# Side-chain replacements in a minibinder against a YCII-related protein

The target was a YCII-related domain-containing protein, possibly represented here by a single domain. Its binding site was a largely helical surface with a nonpolar centre and charged edges.

Target sequence: MFVLELSYTAPLEAVDALLPDHVAWLDGLYEQGVFLASGRKEPREGGVILAVAGDRARIEEITAGDPFVRAGVCAYRVTEFVATKTAPGLERYRETLG

Starting minibinder, 81 residues: SREEAIREAIKIVKELMELAKEESKEIRDLLKIALEALKEGDLDKHKKALHALYAEVKKEKVKDKEKIIKLIIDLFKIMFQ

The two are predicted to dock like this:
């Protein structure tokens, strides 16, 4: 699994202008089953995405396709973890160390 | 809350409908779909209507285009950020 933390690197006005394109990009990855959950940081400095499919190379390719990245208004930090424990009802996302 | 966000979005769509009352049938129909979706609580339908509306407004000659685009972006910020 991956945690994709995005941080805005431009004024909010520039980020806002790209928001419809960013939302469309998110929707595409949700439809492919790559993204499980996402949201805005509080305070409004960026966002966080939980990705449940792909390897690191694929995830980095996906983030490079974000309209925010293409326009230079955000940067991503990608953290990989092995989800060996999940909440009840989410066992299909549970991973093993082997 | 979701209810507060839907109420605010309805106000914005109604403002868009007034601003766009003399615009193309395509724009006016998309605004009707967007409003209907909010009243039904169908956020997926609303989002699809907003994307179509945003694309159509950018393509056409639209009176008060900058103000209309700003209000569409406000809907994305309220509903789908």

Helices 3 and 4 of the binder lay across the target's Leu19, Pro20, Val23 and Ala24, a patch flanked by Asp16 and Asp27. The binder's C-terminus reached the target's Arg40 and Arg44.

All structures and binding effects described here were computed by a structure prediction model, and none was measured in a laboratory. Each mutant was made from, and compared with, the best design so far. Throughout, replaced residues belong to the binder and their contact partners to the target.

## The central patch and its charged edges

The first mutant combined His51→Asn and Phe76→Met. His51, in helix 3, had rested against Pro20 and Ala24, while Phe76, in helix 4, had covered Leu19, Pro20 and Val23. Predicted binding was greatly reduced, and the binder could not be placed reliably. Losing both rings probably left the nonpolar patch poorly covered.

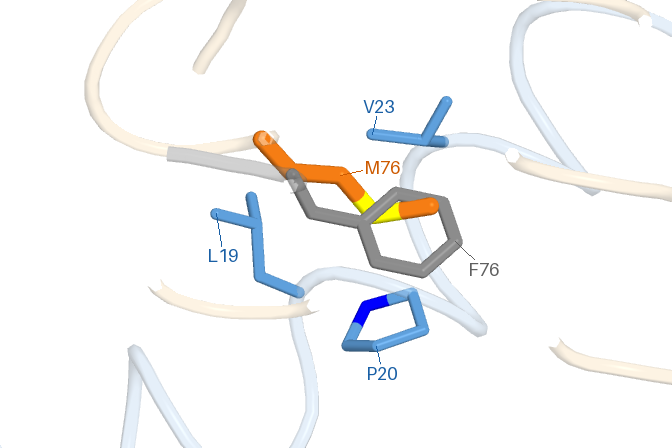
Phe76→Met, with the old side chain in gray, the new one in orange, and target residues Leu19, Pro20 and Val23 in blue. The close-ups each come from a single predicted structure, whose polar contacts are dashed; some don't hold up in repeat predictions, and the text doesn't count them.

Ile73→Tyr and Gln81→Glu came next. Ile73, in helix 4, had touched Asp16 and Pro20, and the terminal Gln81 had lain against Leu19 and Arg40 while hydrogen bonding to Arg44. Computed binding went up, and both replacements were kept. Tyr73 extended its packing to Ala17, while Glu81 formed salt bridges with Arg40 and Arg44 and a hydrogen bond to Tyr8. The broader ring, the complementary charge or both apparently outweighed the loss of a salt bridge between binder Lys77 and target Asp16.

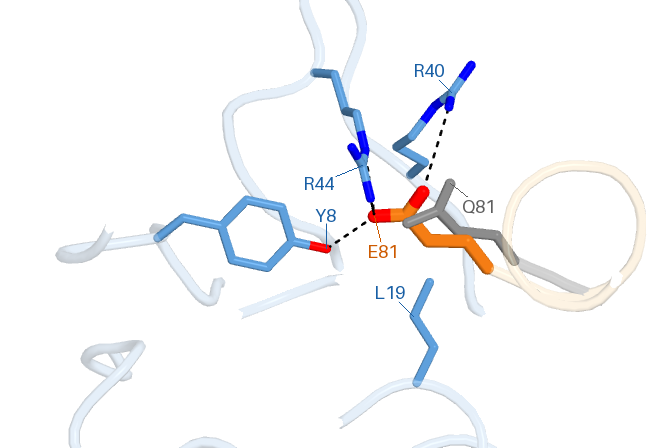
Gln81→Glu beside target Tyr8, Leu19, Arg40 and Arg44.

His51→Trp and Tyr73→Lys altered the histidine on Pro20 and Ala24 and the tyrosine on Asp16, Ala17 and Pro20. A large predicted loss followed, with no dependable binding arrangement. Tryptophan may have been too bulky, or lysine a poor substitute for a flat packing surface, despite the nearby acid.

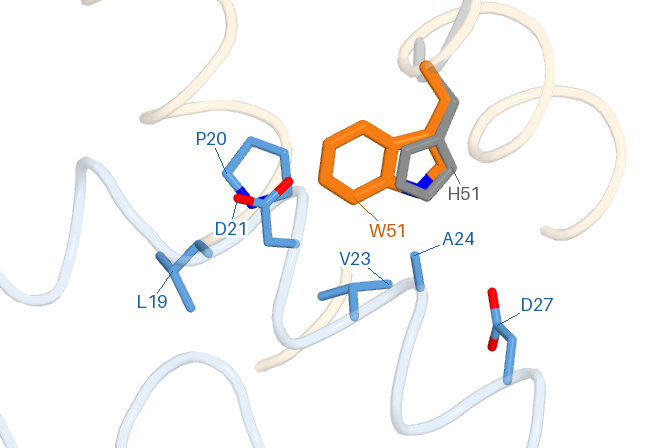
His51→Trp, overlaid on the earlier pose, near target Pro20, Val23, Ala24 and Asp27.

Another mutant carried Lys47→Glu, Tyr54→Phe and Tyr73→Phe. In helix 3, Lys47 had touched Val23 and formed a salt bridge with Asp27, and Tyr54 had met Pro20. Tyr73 had spanned Asp16, Ala17 and Pro20. Computed binding fell sharply, and the complex became uncertain. Repulsion between Glu47 and target Asp27 was a plausible cause, although the missing tyrosine hydroxyls could also have mattered.

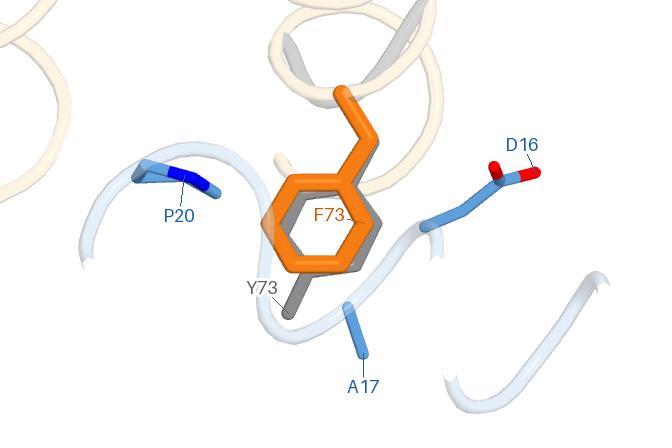
Tyr73→Phe, overlaid on the earlier pose, with target Asp16, Ala17 and Pro20.

## Helix 4 and the C-terminus

Phe76→Met was paired with Lys77→Arg. The phenylalanine had contacted Pro20 and Val23, and the lysine Leu19 and the similarly charged Arg44. The pair was predicted to diminish binding severely and gave no trustworthy structure of the complex. Flexible methionine may have packed less well than the ring, while arginine retained a positive charge near the target's own.

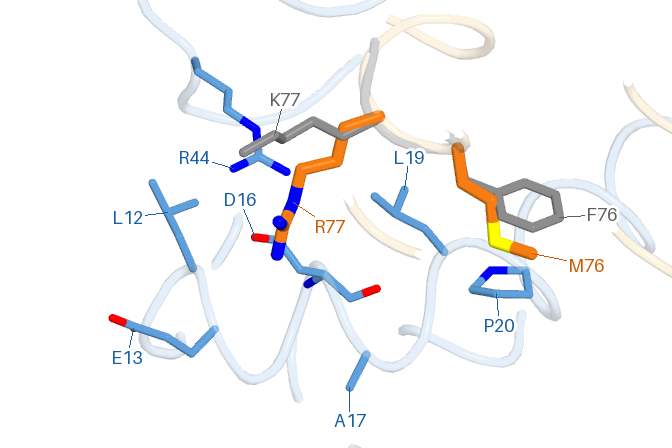
Lys77→Arg and Phe76→Met, overlaid on the earlier pose, near target Asp16, Leu19, Pro20 and Arg44.

Phe80→Leu and Glu81→Gln changed the ring lying on Val23 and the acid that engaged Tyr8, Arg40 and Arg44. Predicted binding was much reduced, leaving the binder's position unresolved. A smaller nonpolar surface, the loss of the salt bridges or both could have been responsible.

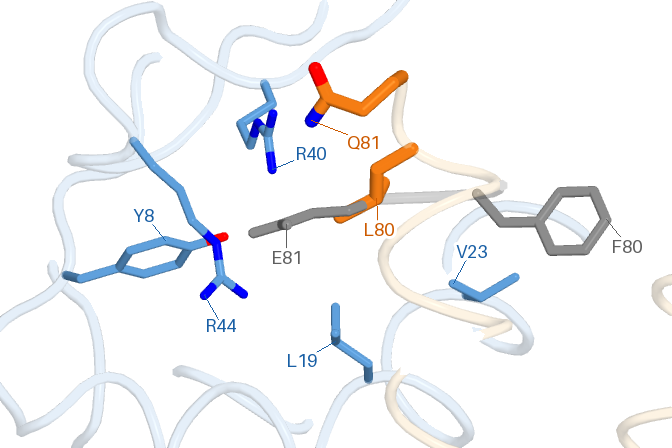
Glu81→Gln and Phe80→Leu, overlaid on the earlier pose, with target Tyr8, Val23, Arg40 and Arg44.

## Helix 3 and its neighbours on helix 4

His51→Gln and Phe80→Asp replaced the histidine against Pro20 and Ala24 and the phenylalanine against Val23. Computed binding dropped steeply, and no reliable complex emerged. Placing a carboxylate against valine was probably costly, though the effect of losing the histidine ring could not be separated.

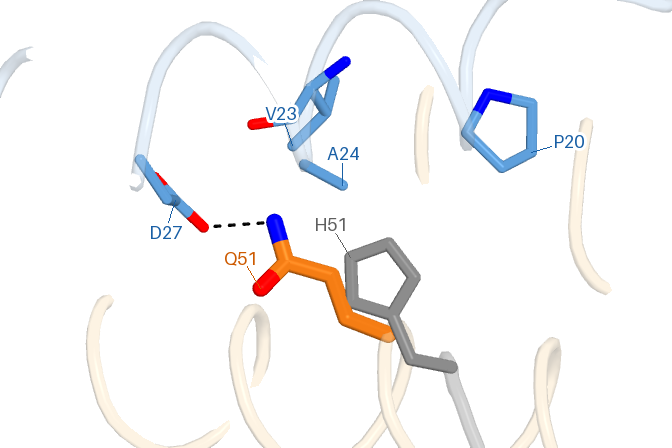
His51→Gln beside target Pro20, Val23, Ala24 and Asp27.

In the mutant with Tyr54→Val and Lys77→Gln, the former tyrosine had touched Pro20 and the former lysine Leu19 and Arg44. The result was a predicted loss. Gln77 hydrogen bonded to Arg44 and binder Phe76 regained Leu19, but Val54 made no lasting contact. Valine was probably too short to reach the proline, a deficit that the new hydrogen bond did not appear to offset.

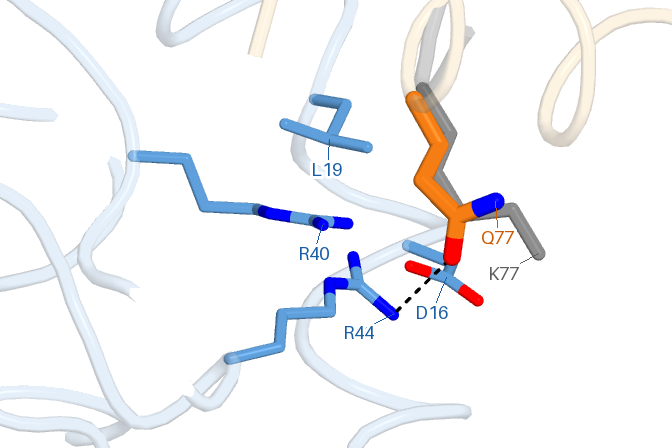
Lys77→Gln among target Asp16, Leu19, Arg40 and Arg44.

His46→Phe, His51→Tyr and Lys77→Gly were introduced together. His46, in helix 3, had no stable target contact, His51 had met Pro20 and Ala24, and Lys77 had met Leu19 and Arg44. Predicted binding was improved, and all three were carried forward. Tyr51 lay against Pro20 and hydrogen bonded to the backbone of Pro20 and Ala24. Gly77 only grazed Leu19 and Arg40, and Phe46 stayed out of the interface.

The new hydrogen bonding or relief of repulsion near Arg44 may have compensated for several costs. Binder Lys47 lost its packing but kept its salt bridge, Glu81 lost its bridge to Arg44, and binder Asp74 now sat near the like charge of Asp16.

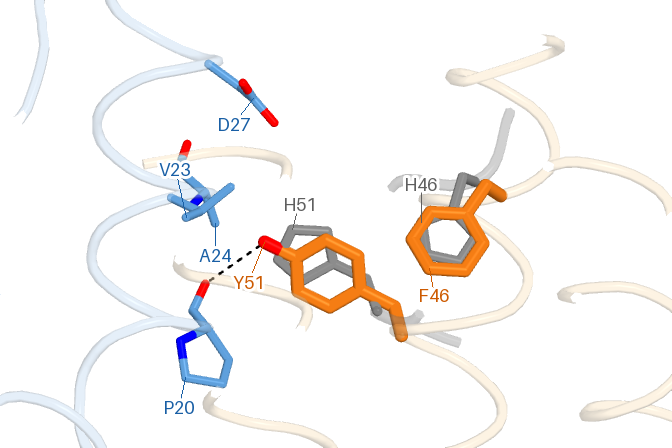
His51→Tyr and His46→Phe with target Pro20, Val23, Ala24 and Asp27.

## The surface from target Asp16 to the arginines

Phe76→Met and Glu81→Asp were then combined. Phe76 had rested on Pro20, while Glu81 had touched Leu19, hydrogen bonded to Tyr8 and paired with Arg40. The predicted loss was large, and the binding mode uncertain. Aspartate preserved the charge but may have lacked the reach. However, every mutant containing Met76 had fared badly, so the shorter acid could not be singled out.

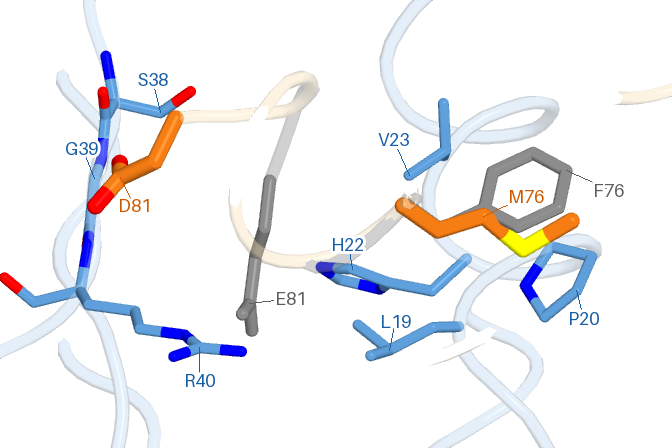
Glu81→Asp and Phe76→Met, overlaid on the earlier pose, near target Leu19, Pro20, Val23 and Arg40.

The next mutant comprised Glu15→Arg, Tyr73→Ile and Gly77→Lys. Glu15, in helix 1, had no persistent contact, Tyr73 had covered Asp16, Ala17 and Pro20, and Gly77 had brushed Leu19 and Arg40. Computed binding went down sharply. Ile73 did not reach Ala17, and Lys77 bridged to Asp16 but sat close to Arg44. Binder Glu81 recovered its bridge to Arg44, and Tyr51 and Phe76 gained packing. The lost ring or renewed repulsion may have outweighed these additions.

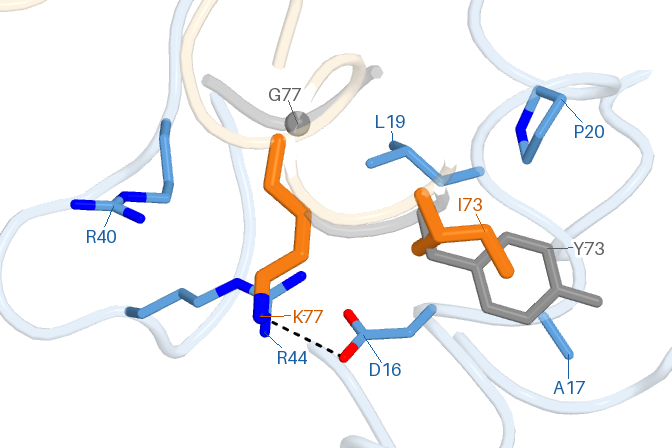
Tyr73→Ile and Gly77→Lys with target Asp16, Ala17, Leu19, Pro20 and Arg44.

Gly77→Lys was also tried with Lys45→Arg. The glycine had made only glancing contact with Leu19 and Arg40, and Lys45, in helix 3, had no regular partner. Predicted binding was essentially unchanged, and neither replacement was kept. Lys77 lay against Leu19 and Arg44, and binder Glu81 again bridged to Arg44. Lysine thus seemed tolerable here, pointing to the removal of Tyr73 as the likelier cause of the preceding loss, although Arg15 was not excluded.

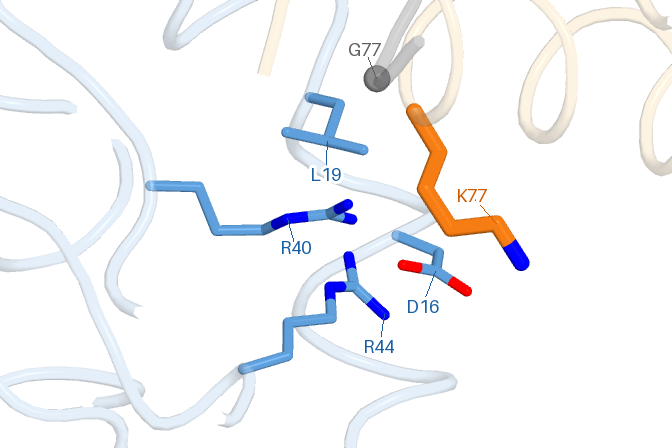
Gly77→Lys beside target Asp16, Leu19, Arg40 and Arg44.

Phe76→Asp, Gly77→Asn and Phe80→Lys replaced the rings on Pro20 and Val23 and the glycine that skimmed Leu19 and Arg40. They were predicted to diminish binding greatly, with no credible placement of the binder. Charged groups probably could not shed their water favourably against this nonpolar surface.

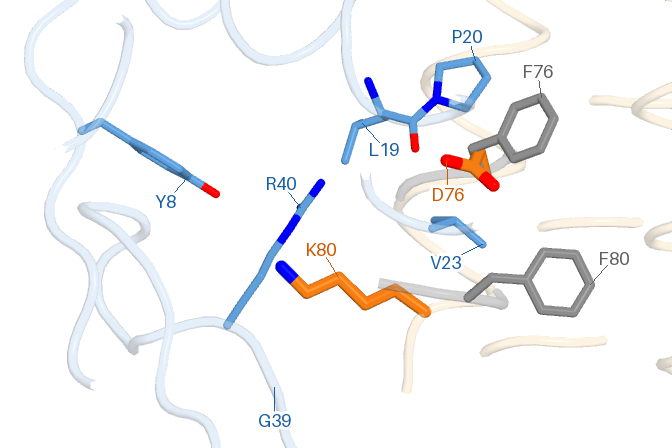
Phe80→Lys and Phe76→Asp, overlaid on the earlier pose, near target Leu19, Pro20, Val23 and Arg40.

## Contacts around target Pro20 and Arg40

A further mutant contained Tyr51→Ser, Phe76→Leu and Glu81→Leu. Both rings had touched Pro20, Tyr51 had bonded to the target backbone, and Glu81 had engaged Tyr8, Leu19 and Arg40. Predicted binding was severely reduced, and the interface could not be modelled with confidence. Serine probably lacked tyrosine's reach, and leucine offered neither an aromatic face at 76 nor a charge at 81.

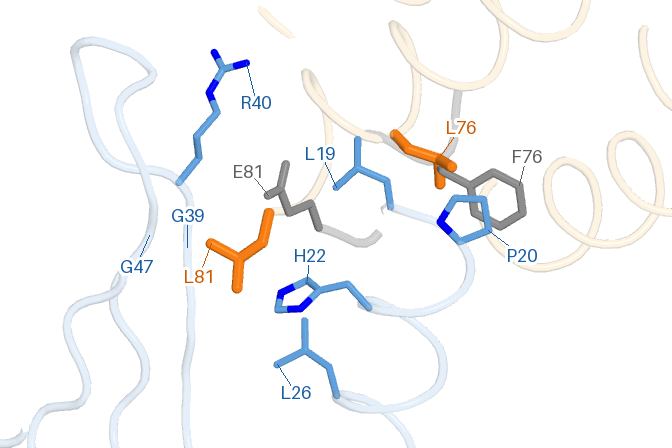
Glu81→Leu and Phe76→Leu near target Leu19, Pro20, His22 and Arg40.

Tyr73→Asn and Glu81→Ser shortened the side chain over Asp16, Ala17 and Pro20 and the one beside Tyr8, Leu19 and Arg40. A large predicted loss resulted, without a well-defined complex. Small neutral polar residues presumably reproduced neither the broad packing nor the salt bridge.

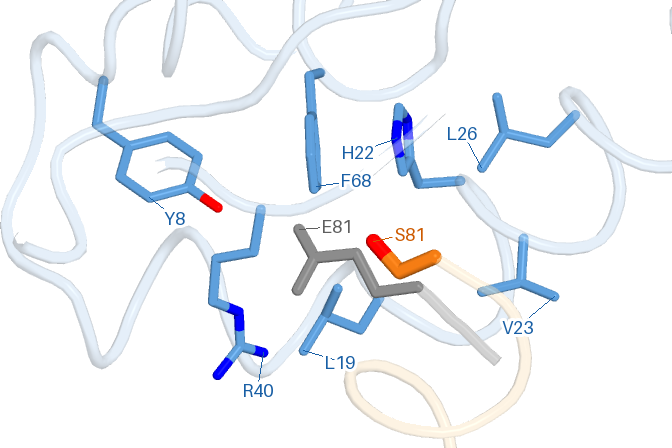
Glu81→Ser near target Tyr8, Leu19, His22 and Arg40.

Ala9→Ser was combined with Tyr54→His. Ala9, in helix 1, had made no sustained contact, and Tyr54 had leaned on Pro20. The pair was predicted to boost binding, and both replacements were kept. His54 still rested on Pro20, Ser9 remained outside the interface, and binder Glu81 lost its hydrogen bond to Tyr8. These contacts did not explain the gain.

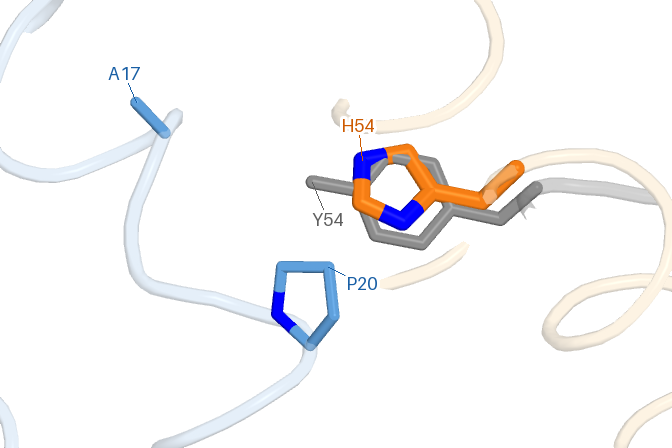
Tyr54→His beside target Ala17 and Pro20.

## The interface as a whole

This last mutant was the best design overall, with a confidently modelled interface and predicted binding far above that of the start. It carried Ala9→Ser, His46→Phe, His51→Tyr, Tyr54→His, Ile73→Tyr, Lys77→Gly and Gln81→Glu.

Final sequence: SREEAIRESIKIVKELMELAKEESKEIRDLLKIALEALKEGDLDKFKKALYALHAEVKKEKVKDKEKIIKLIYDLFGIMFE

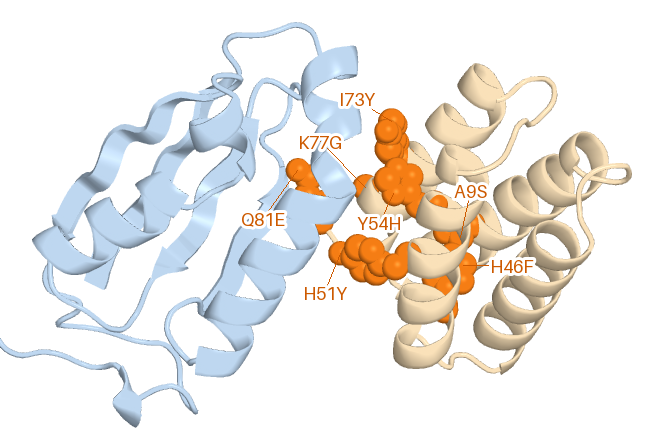
The final complex, with the target in pale blue, the binder in pale orange, and side chains that differ from the start as orange spheres.

Because replacements always came in groups, preferences at single positions remained inferences. The predictions favoured binder rings around target Pro20 and Val23: tyrosine at 51 for packing and backbone hydrogen bonding, histidine or tyrosine at 54, tyrosine at 73 to reach Ala17, and phenylalanine at 76 and 80. At the edges they favoured complementary charges, with binder Lys47 facing target Asp27 and binder Glu81 facing target Arg40. Position 77 accepted either glycine or lysine. They disfavoured mutants that exchanged the central rings for charged or non-aromatic side chains, put tryptophan at 51, reversed the charge at 47, or shortened or neutralised the terminal glutamate.